Mutations in a minibinder designed against a META domain-containing protein

The target was a META domain-containing protein from Alphaproteobacteria.

Target sequence: MQEGEWKVVSLGGQNVVTGSPATLLFSEDGQVSGNASCNRLVASYTVRGSEISITPGGTTMMMCPPELMEQEQKMMGLLQAVDTYRIDESGALVLGREAGKQIIARR

Starting binder sequence: DFFRQARRVLEEFVEEASDEPVEEAVERAERRLRRLAEENGFVIEELEFHQNEDGRFEFEFTLRRQ

This is the structural model for those sequences.
């Protein structure tokens, strides 16, 4: 999970918009950062086994086109709600248990 | 949640900044953001306002959980 930048490909069972800038980077110091689709985010995270908890720490607030703003809102809501992570057989990062409430990212 | 509601504050700010001095709109938006954070269990630290080189307005801040 901590090796390299993850490109978000799916949010809540829907593909990200074409050209999406959404990314996540998990650092060893317990910080996750990235592009939340429009705005930059910084958050803290903790991991215990397959359990993960993400707590917001910092952000920018600026306006982007509506499709990116809608995607960002979904992404931020999901980030706060996910409670598990795994790397699947294809090498994708899967955050969350329920298929309709997951974040899927690739590197 | 905080981020969904904060988007509404930013939308209101953009409209208000078109009708009044931007400094007054910024002060109002900052008060709204601080109240919203508190309602969601956070304290905003280091709140800054910028107008980017491309002309977009940007608020930048950190959150600490209460």

All structures and outcomes described here were computational predictions, and none was measured in an assay.

Round 1. D1S left predicted binding essentially as it was. Binder D1, in the N-terminal loop, had only grazed target G77 and Q80, and the serine made no stable contact. Binder F3 also lost its packing against target Q80. The aspartate apparently contributed little, and the starting design remained the template, the best design so far and the basis for the next round.

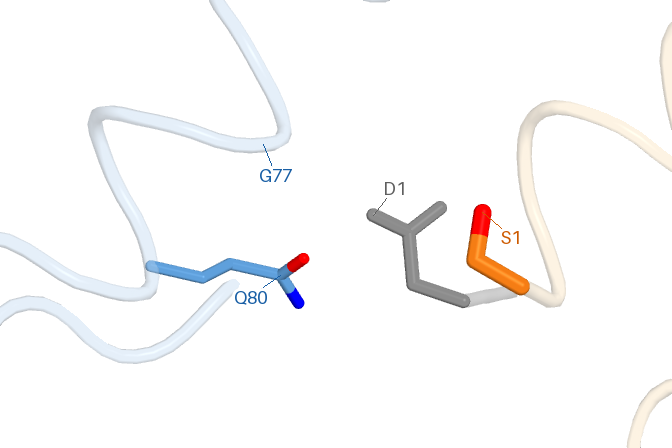
D1S near target G77 and Q80, with the old side chain in gray, the new one in orange and target residues in blue. Here and below, any dashes link polar atoms that lie close in one sampled model; some don't hold up in repeat predictions, and the text doesn't count them.

Round 2. The L63W variant was predicted to bind more strongly. Binder L63, on the second strand, had contributed only a backbone hydrogen bond to target G57. Tryptophan kept this bond, added one to the backbone of target P56, and packed along P56, G57, G58 and T59. Glycines leave the backbone exposed, so this stretch probably suited a broad, flat ring. Although binder F3 lost contact with target T59, and binder A6 with target M61, L63W entered the template.

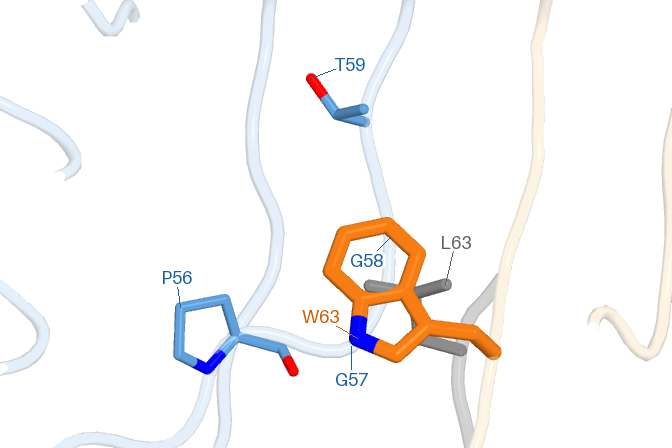
L63W with target P56, G57, G58 and T59.

Round 3. In the modelled complex, the F3W variant bound far less favorably than the template. Binder F3, in the first helix, had packed against target P56, M76 and Q80. With tryptophan there, the binder could not be placed reliably, so no new contacts could be assigned. The larger ring may not have fitted among the surrounding side chains of this template. F3 was retained.

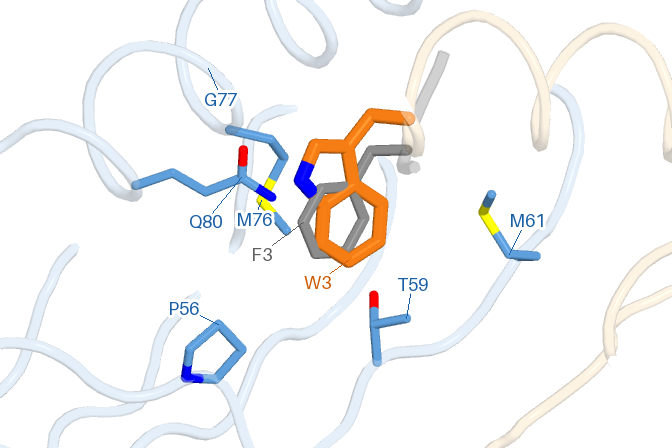
F3W with target P56, T59, M61, M76, G77 and Q80.

Round 4. With L10M, predicted binding to the target was enhanced. Binder L10, in the first helix, had lain against the target's run of methionines, M61, M62 and M63. Its replacement touched only M61 and M63, while binder E58 and E60 gained salt bridges to target R40. The flexible, unbranched side chain may have let the binder settle slightly differently, since the gain evidently did not come from wider packing at position 10. L10M was carried forward.

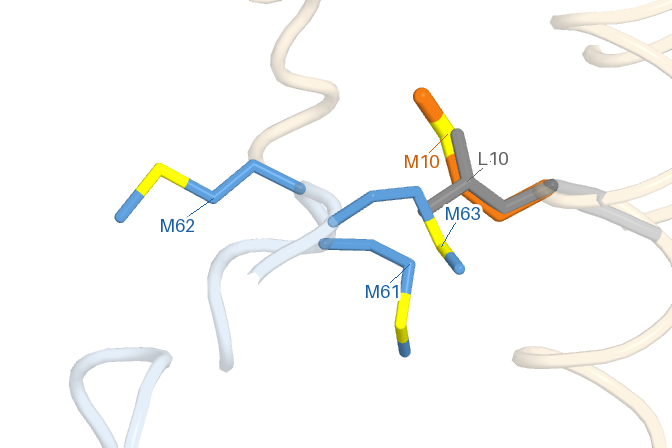
L10M with target M61, M62 and M63.

Round 5. Relative to the template, F59M made the predicted interaction stronger. Binder F59, on the second strand, had formed a backbone hydrogen bond with target M61. Methionine preserved the bond and also packed against that residue, a plausible pairing of two pliable, nonpolar side chains. Binder F3 shifted away from target P56 toward M61 and E72. Binder R56 lost its packing on target M62, and binder E58 its salt bridge to target R40. F59M joined the template.

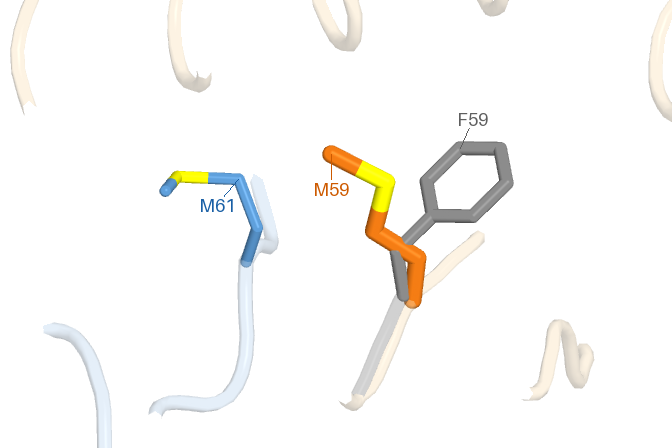
F59M with target M61.

Round 6. F3W, applied to the updated template, sharply reduced predicted binding. Binder F3 had packed against target T59, M61, E72 and M76. Tryptophan kept these contacts except for E72, and binder R4 lost contact with target Q73. The extra bulk thus bought no additional packing in this setting, although these modest losses hardly explained the size of the drop. The template was unchanged.

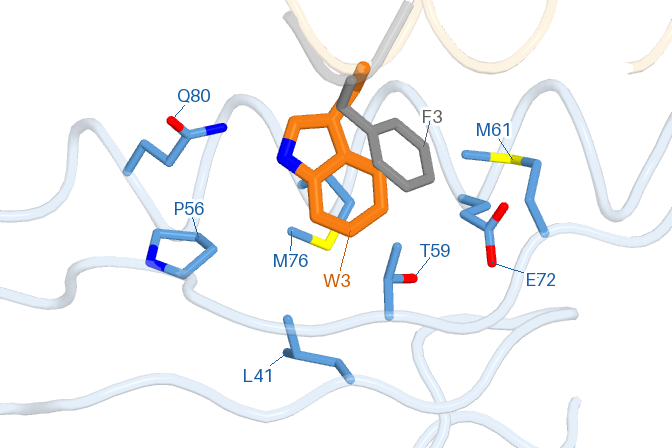
F3W with target L41, P56, T59, M61, E72, M76 and Q80.

Round 7. The variant combining D1S, E11R, N52T and W63L was expected to bind much less strongly. In the template, binder D1 and N52 had merely brushed target Q73 and M62, respectively, E11 had packed on target M63, and W63 had covered target P56 to T59. The variant yielded no dependable model of the complex. Removal of the tryptophan was a reasonable suspect given round 2, but the charge reversal at position 11 or the other changes could also have contributed. None was kept.

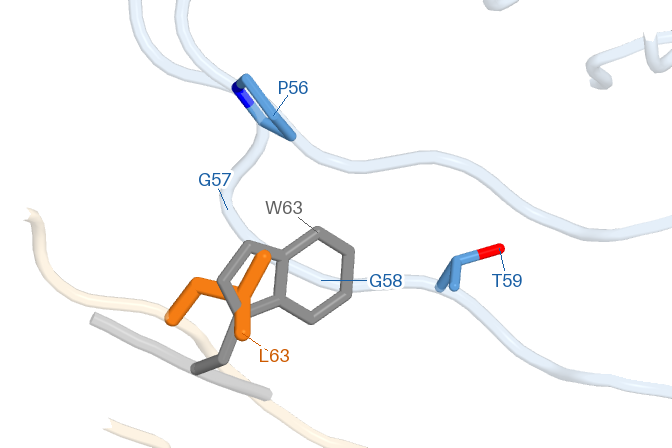
W63L with target P56, G57, G58 and T59.

Round 8. In the computed complex, the M10F variant bound about as favorably as the template. Binder M10 was by then packing only on target M61, whereas phenylalanine reached M61, M62 and M63. Aromatic rings generally pack well against methionine, but the wider contact brought no net gain, perhaps because binder E58 lost its packing on target T60. M10 stayed in the template.

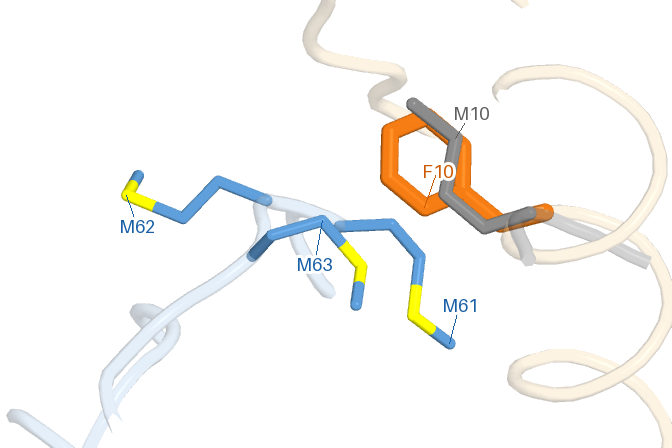
M10F with target M61, M62 and M63.

Round 9. With F3W, F42Y, F61I and T62S together, predicted binding was enhanced. Binder W3 kept the contacts of F3 with target T59, M61, E72 and M76 and extended to Q73. On the second strand, I61 retained the backbone hydrogen bond and packing with target T59 but, unlike F61, did not pack on target M61. Binder S62 only skimmed target G57 and G58, where T62 had packed on G58, and position 42 stayed clear of the target. Binder D1 gained a hydrogen bond to target Q80, while binder E60 lost its packing on target T60. Because binder positions 3 and 61 had faced the same target residues, the smaller isoleucine may have made room for the tryptophan, although this was not tested separately. All four mutations were carried forward.

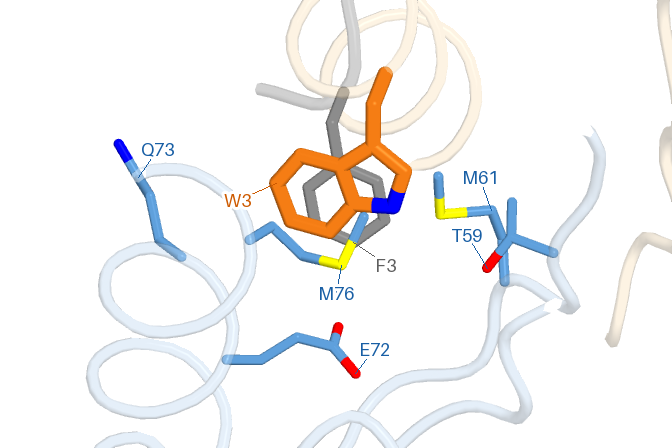
F3W with target T59, M61, E72, Q73 and M76.

Round 10. Relative to the template, the combination of R4A, R56S, F57W and M59Q made the predicted interaction much weaker. Binder R4 had lightly touched target Q73 and G77, and binder R56 target M63, and the shorter replacements lost these contacts. Binder W57 remained as marginal to the interface as F57. Binder Q59 kept both the backbone bond and the packing with target M61, but set a polar amide against a nonpolar side chain. Binder W3 lost contact with target M61, and binder I61 its packing on target T59. The nonpolar center of the interface may have loosened, but no single mutation could be blamed, and all were discarded.

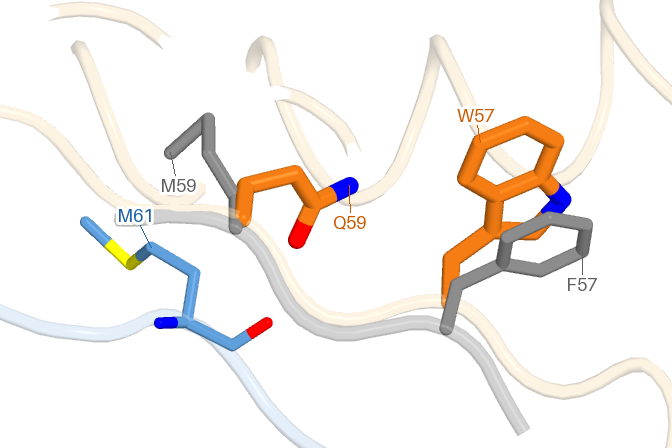
M59Q and F57W with target M61.

Round 11. M10V greatly reduced predicted binding. Valine still packed on target M61, as methionine had, and binder I61 gained contact with that residue. However, binder W3 lost its packing on target T59 and M61, and binder R7 its packing on M61. Valine is shorter than leucine, methionine or phenylalanine, and its branching next to the backbone is less suited to a helix. Either property could have altered how the first helix sat on the target. M10 was retained.

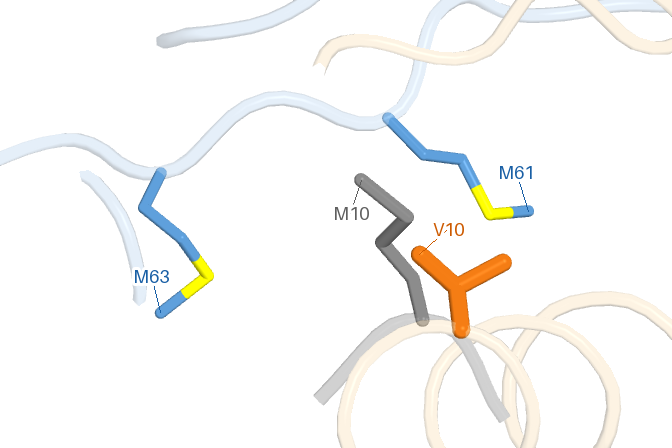
M10V with target M61 and M63.

Round 12. The variant carrying D1S, M10F, F57L and M59F was predicted to bind more strongly. Binder F10 spread across target M61, M62 and M63, where methionine had reached only M61. Binder S1 preserved the hydrogen bond to target Q80, F59 kept the backbone bond and packing with target M61, and L57 touched M61 only faintly. Binder E60 regained contact with target T60, while binder I61 lost its packing on target T59. D1S and M10F had each been neutral in earlier templates, and M59F undid an earlier gain, so the benefit probably depended on the combination or its surroundings. A smaller residue at 57 might, for example, have accommodated the new rings. This variant became the template.

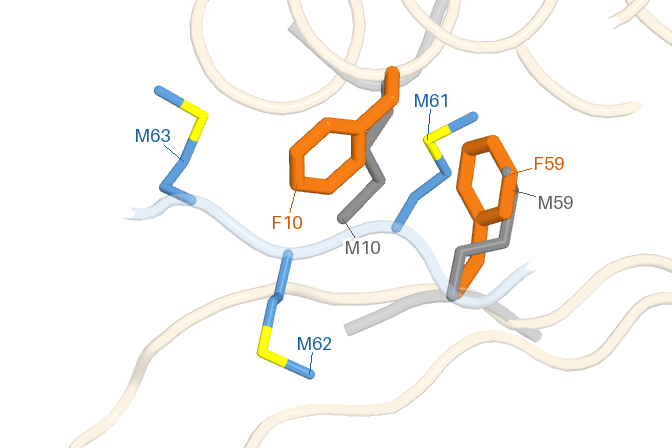
M59F and M10F with target M61, M62 and M63.

Round 13. In the modelled complex, the E45V variant bound about as favorably as the template. Neither glutamate nor valine at this position on the binder's first strand made lasting contact with the target, which was consistent with the charge being dispensable. Binder R4 lost its packing on target Q73 at no evident cost. The mutation was not adopted.

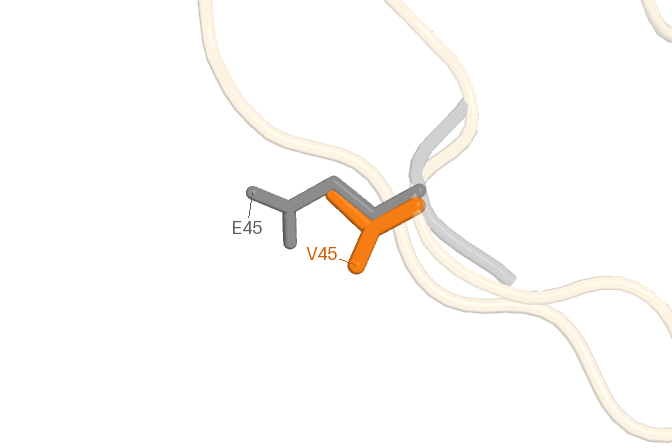
E45V, with no target residue close enough to be drawn.

Round 14. With L57I, predicted binding to the target was diminished. The faint contact of binder L57 with target M61 disappeared, and binder W3 and R4 lost their packing on target M61 and Q73, respectively. Since leucine and isoleucine are the same size, shape was the likely cause. Position 57 may have acted indirectly, by supporting the binder residues that met the target. L57 was kept.

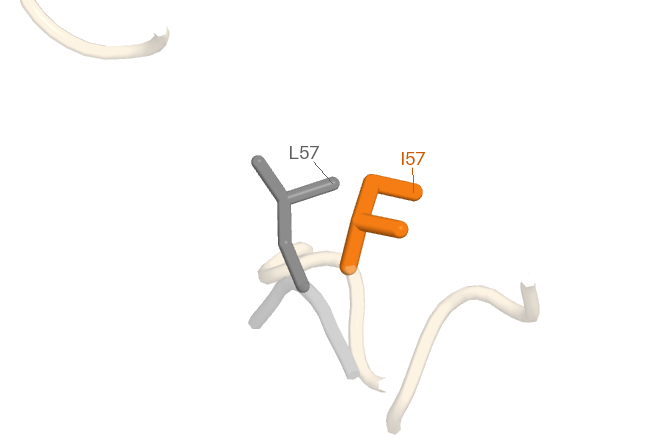
L57I, with no target residue close enough to be drawn.

Round 15. Relative to the template, W3F made the predicted interaction weaker. Phenylalanine maintained packing on target T59, M61, E72 and M76 but did not reach Q73. This reversion isolated a contribution from binder W3 in the current template, in contrast to rounds 3 and 6. The larger ring appeared to help only when its surroundings could accommodate it. W3 remained.

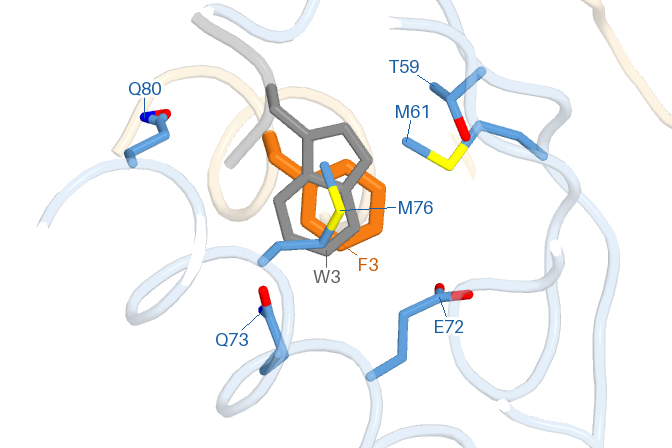
W3F with target T59, M61, E72, Q73, M76 and Q80.

Round 16. Together, R7F, F10R, F59Y and E60Y severely reduced predicted binding. Binder R7 had packed on target M61 and M69, hydrogen-bonded to the M69 backbone and formed a salt bridge with target E72. Binder F10 and F59 had packed against the target's methionine run, and binder E60 against target T60. No reliable bound arrangement emerged for the variant. Phenylalanine could not have supplied the polar bonds of R7, and arginine at 10 would have brought a charge to a nonpolar patch, but these effects could not be separated from each other or from those of the tyrosines. The template was retained.

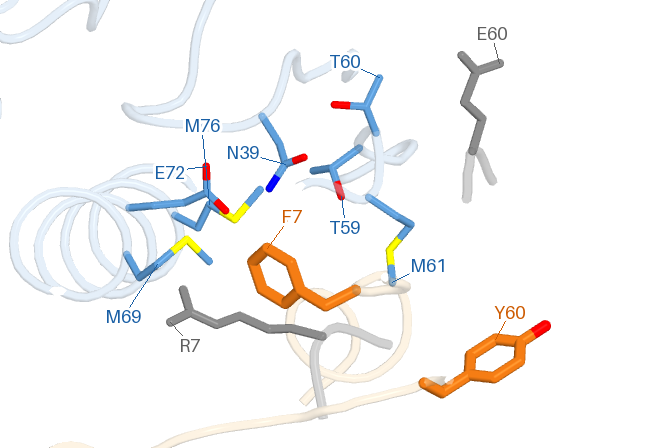
R7F and E60Y with target N39, T59, T60, M61, M69, E72 and M76.

Round 17. The E38R variant was expected to bind about as strongly as the template. Position 38, in the binder's second helix, made no persistent target contact with either charge, which probably explained the tolerance. Binder R4 lost its packing on target Q73, and binder R7 its hydrogen bond to the target M69 backbone, changes with no obvious link to the mutation. E38R was not carried forward.

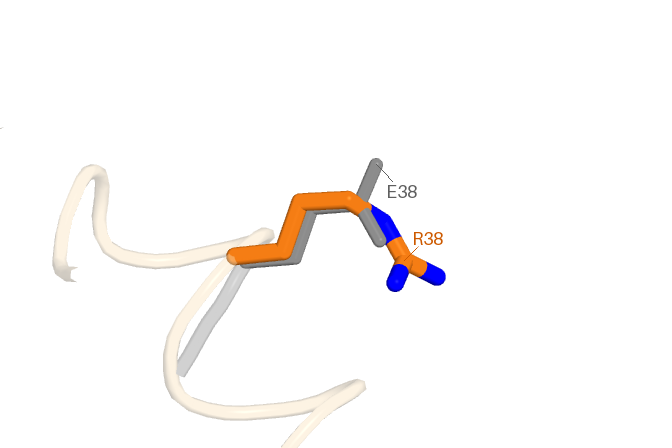
E38R, with no target residue close enough to be drawn.

The best design overall was the template from round 12, which had a confidently modelled interface and was predicted to bind far better than the starting design. It carried D1S, F3W, L10F, F42Y, F57L, F61I, T62S and L63W, with position 59 restored to phenylalanine.

Final binder sequence: SFWRQARRVFEEFVEEASDEPVEEAVERAERRLRRLAEENGYVIEELEFHQNEDGRLEFEISWRRQ

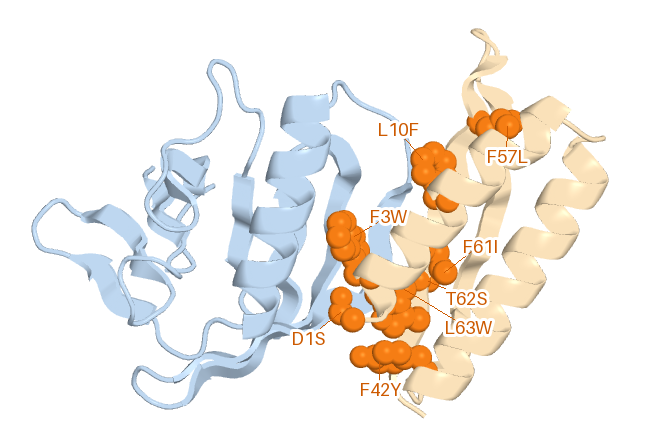
The final complex, with the target in pale blue, the binder in pale orange and side chains that differ from the start as orange spheres.

For this target, the predictions favored a binder strand paired with target G57, T59 and M61 through the backbone of binder positions 63, 61 and 59, with a helix alongside covering the nonpolar surface around target M61. Tryptophan was favored at binder position 63, over the target's proline and glycines. Position 10 suited a long or aromatic nonpolar side chain, methionine or phenylalanine, against the target's methionine run, and position 59 accepted the same pair, depending on its neighbors. Tryptophan at 3 bridged the target's strand and its helical residues E72, Q73 and M76, but was favored only in designs that also carried I61, S62 and Y42. Arginine at 7 offered complementary chemistry for target M69 and E72, although it was never varied alone.

The predictions argued against valine at binder position 10, isoleucine in place of leucine at 57, and enlarging position 3 without regard to its neighbors. They also disfavored combinations that removed W63 or R7 or placed polar or charged side chains against the target's methionines. The mutations tried at binder positions 38 and 45, away from the interface, offered no predicted gain.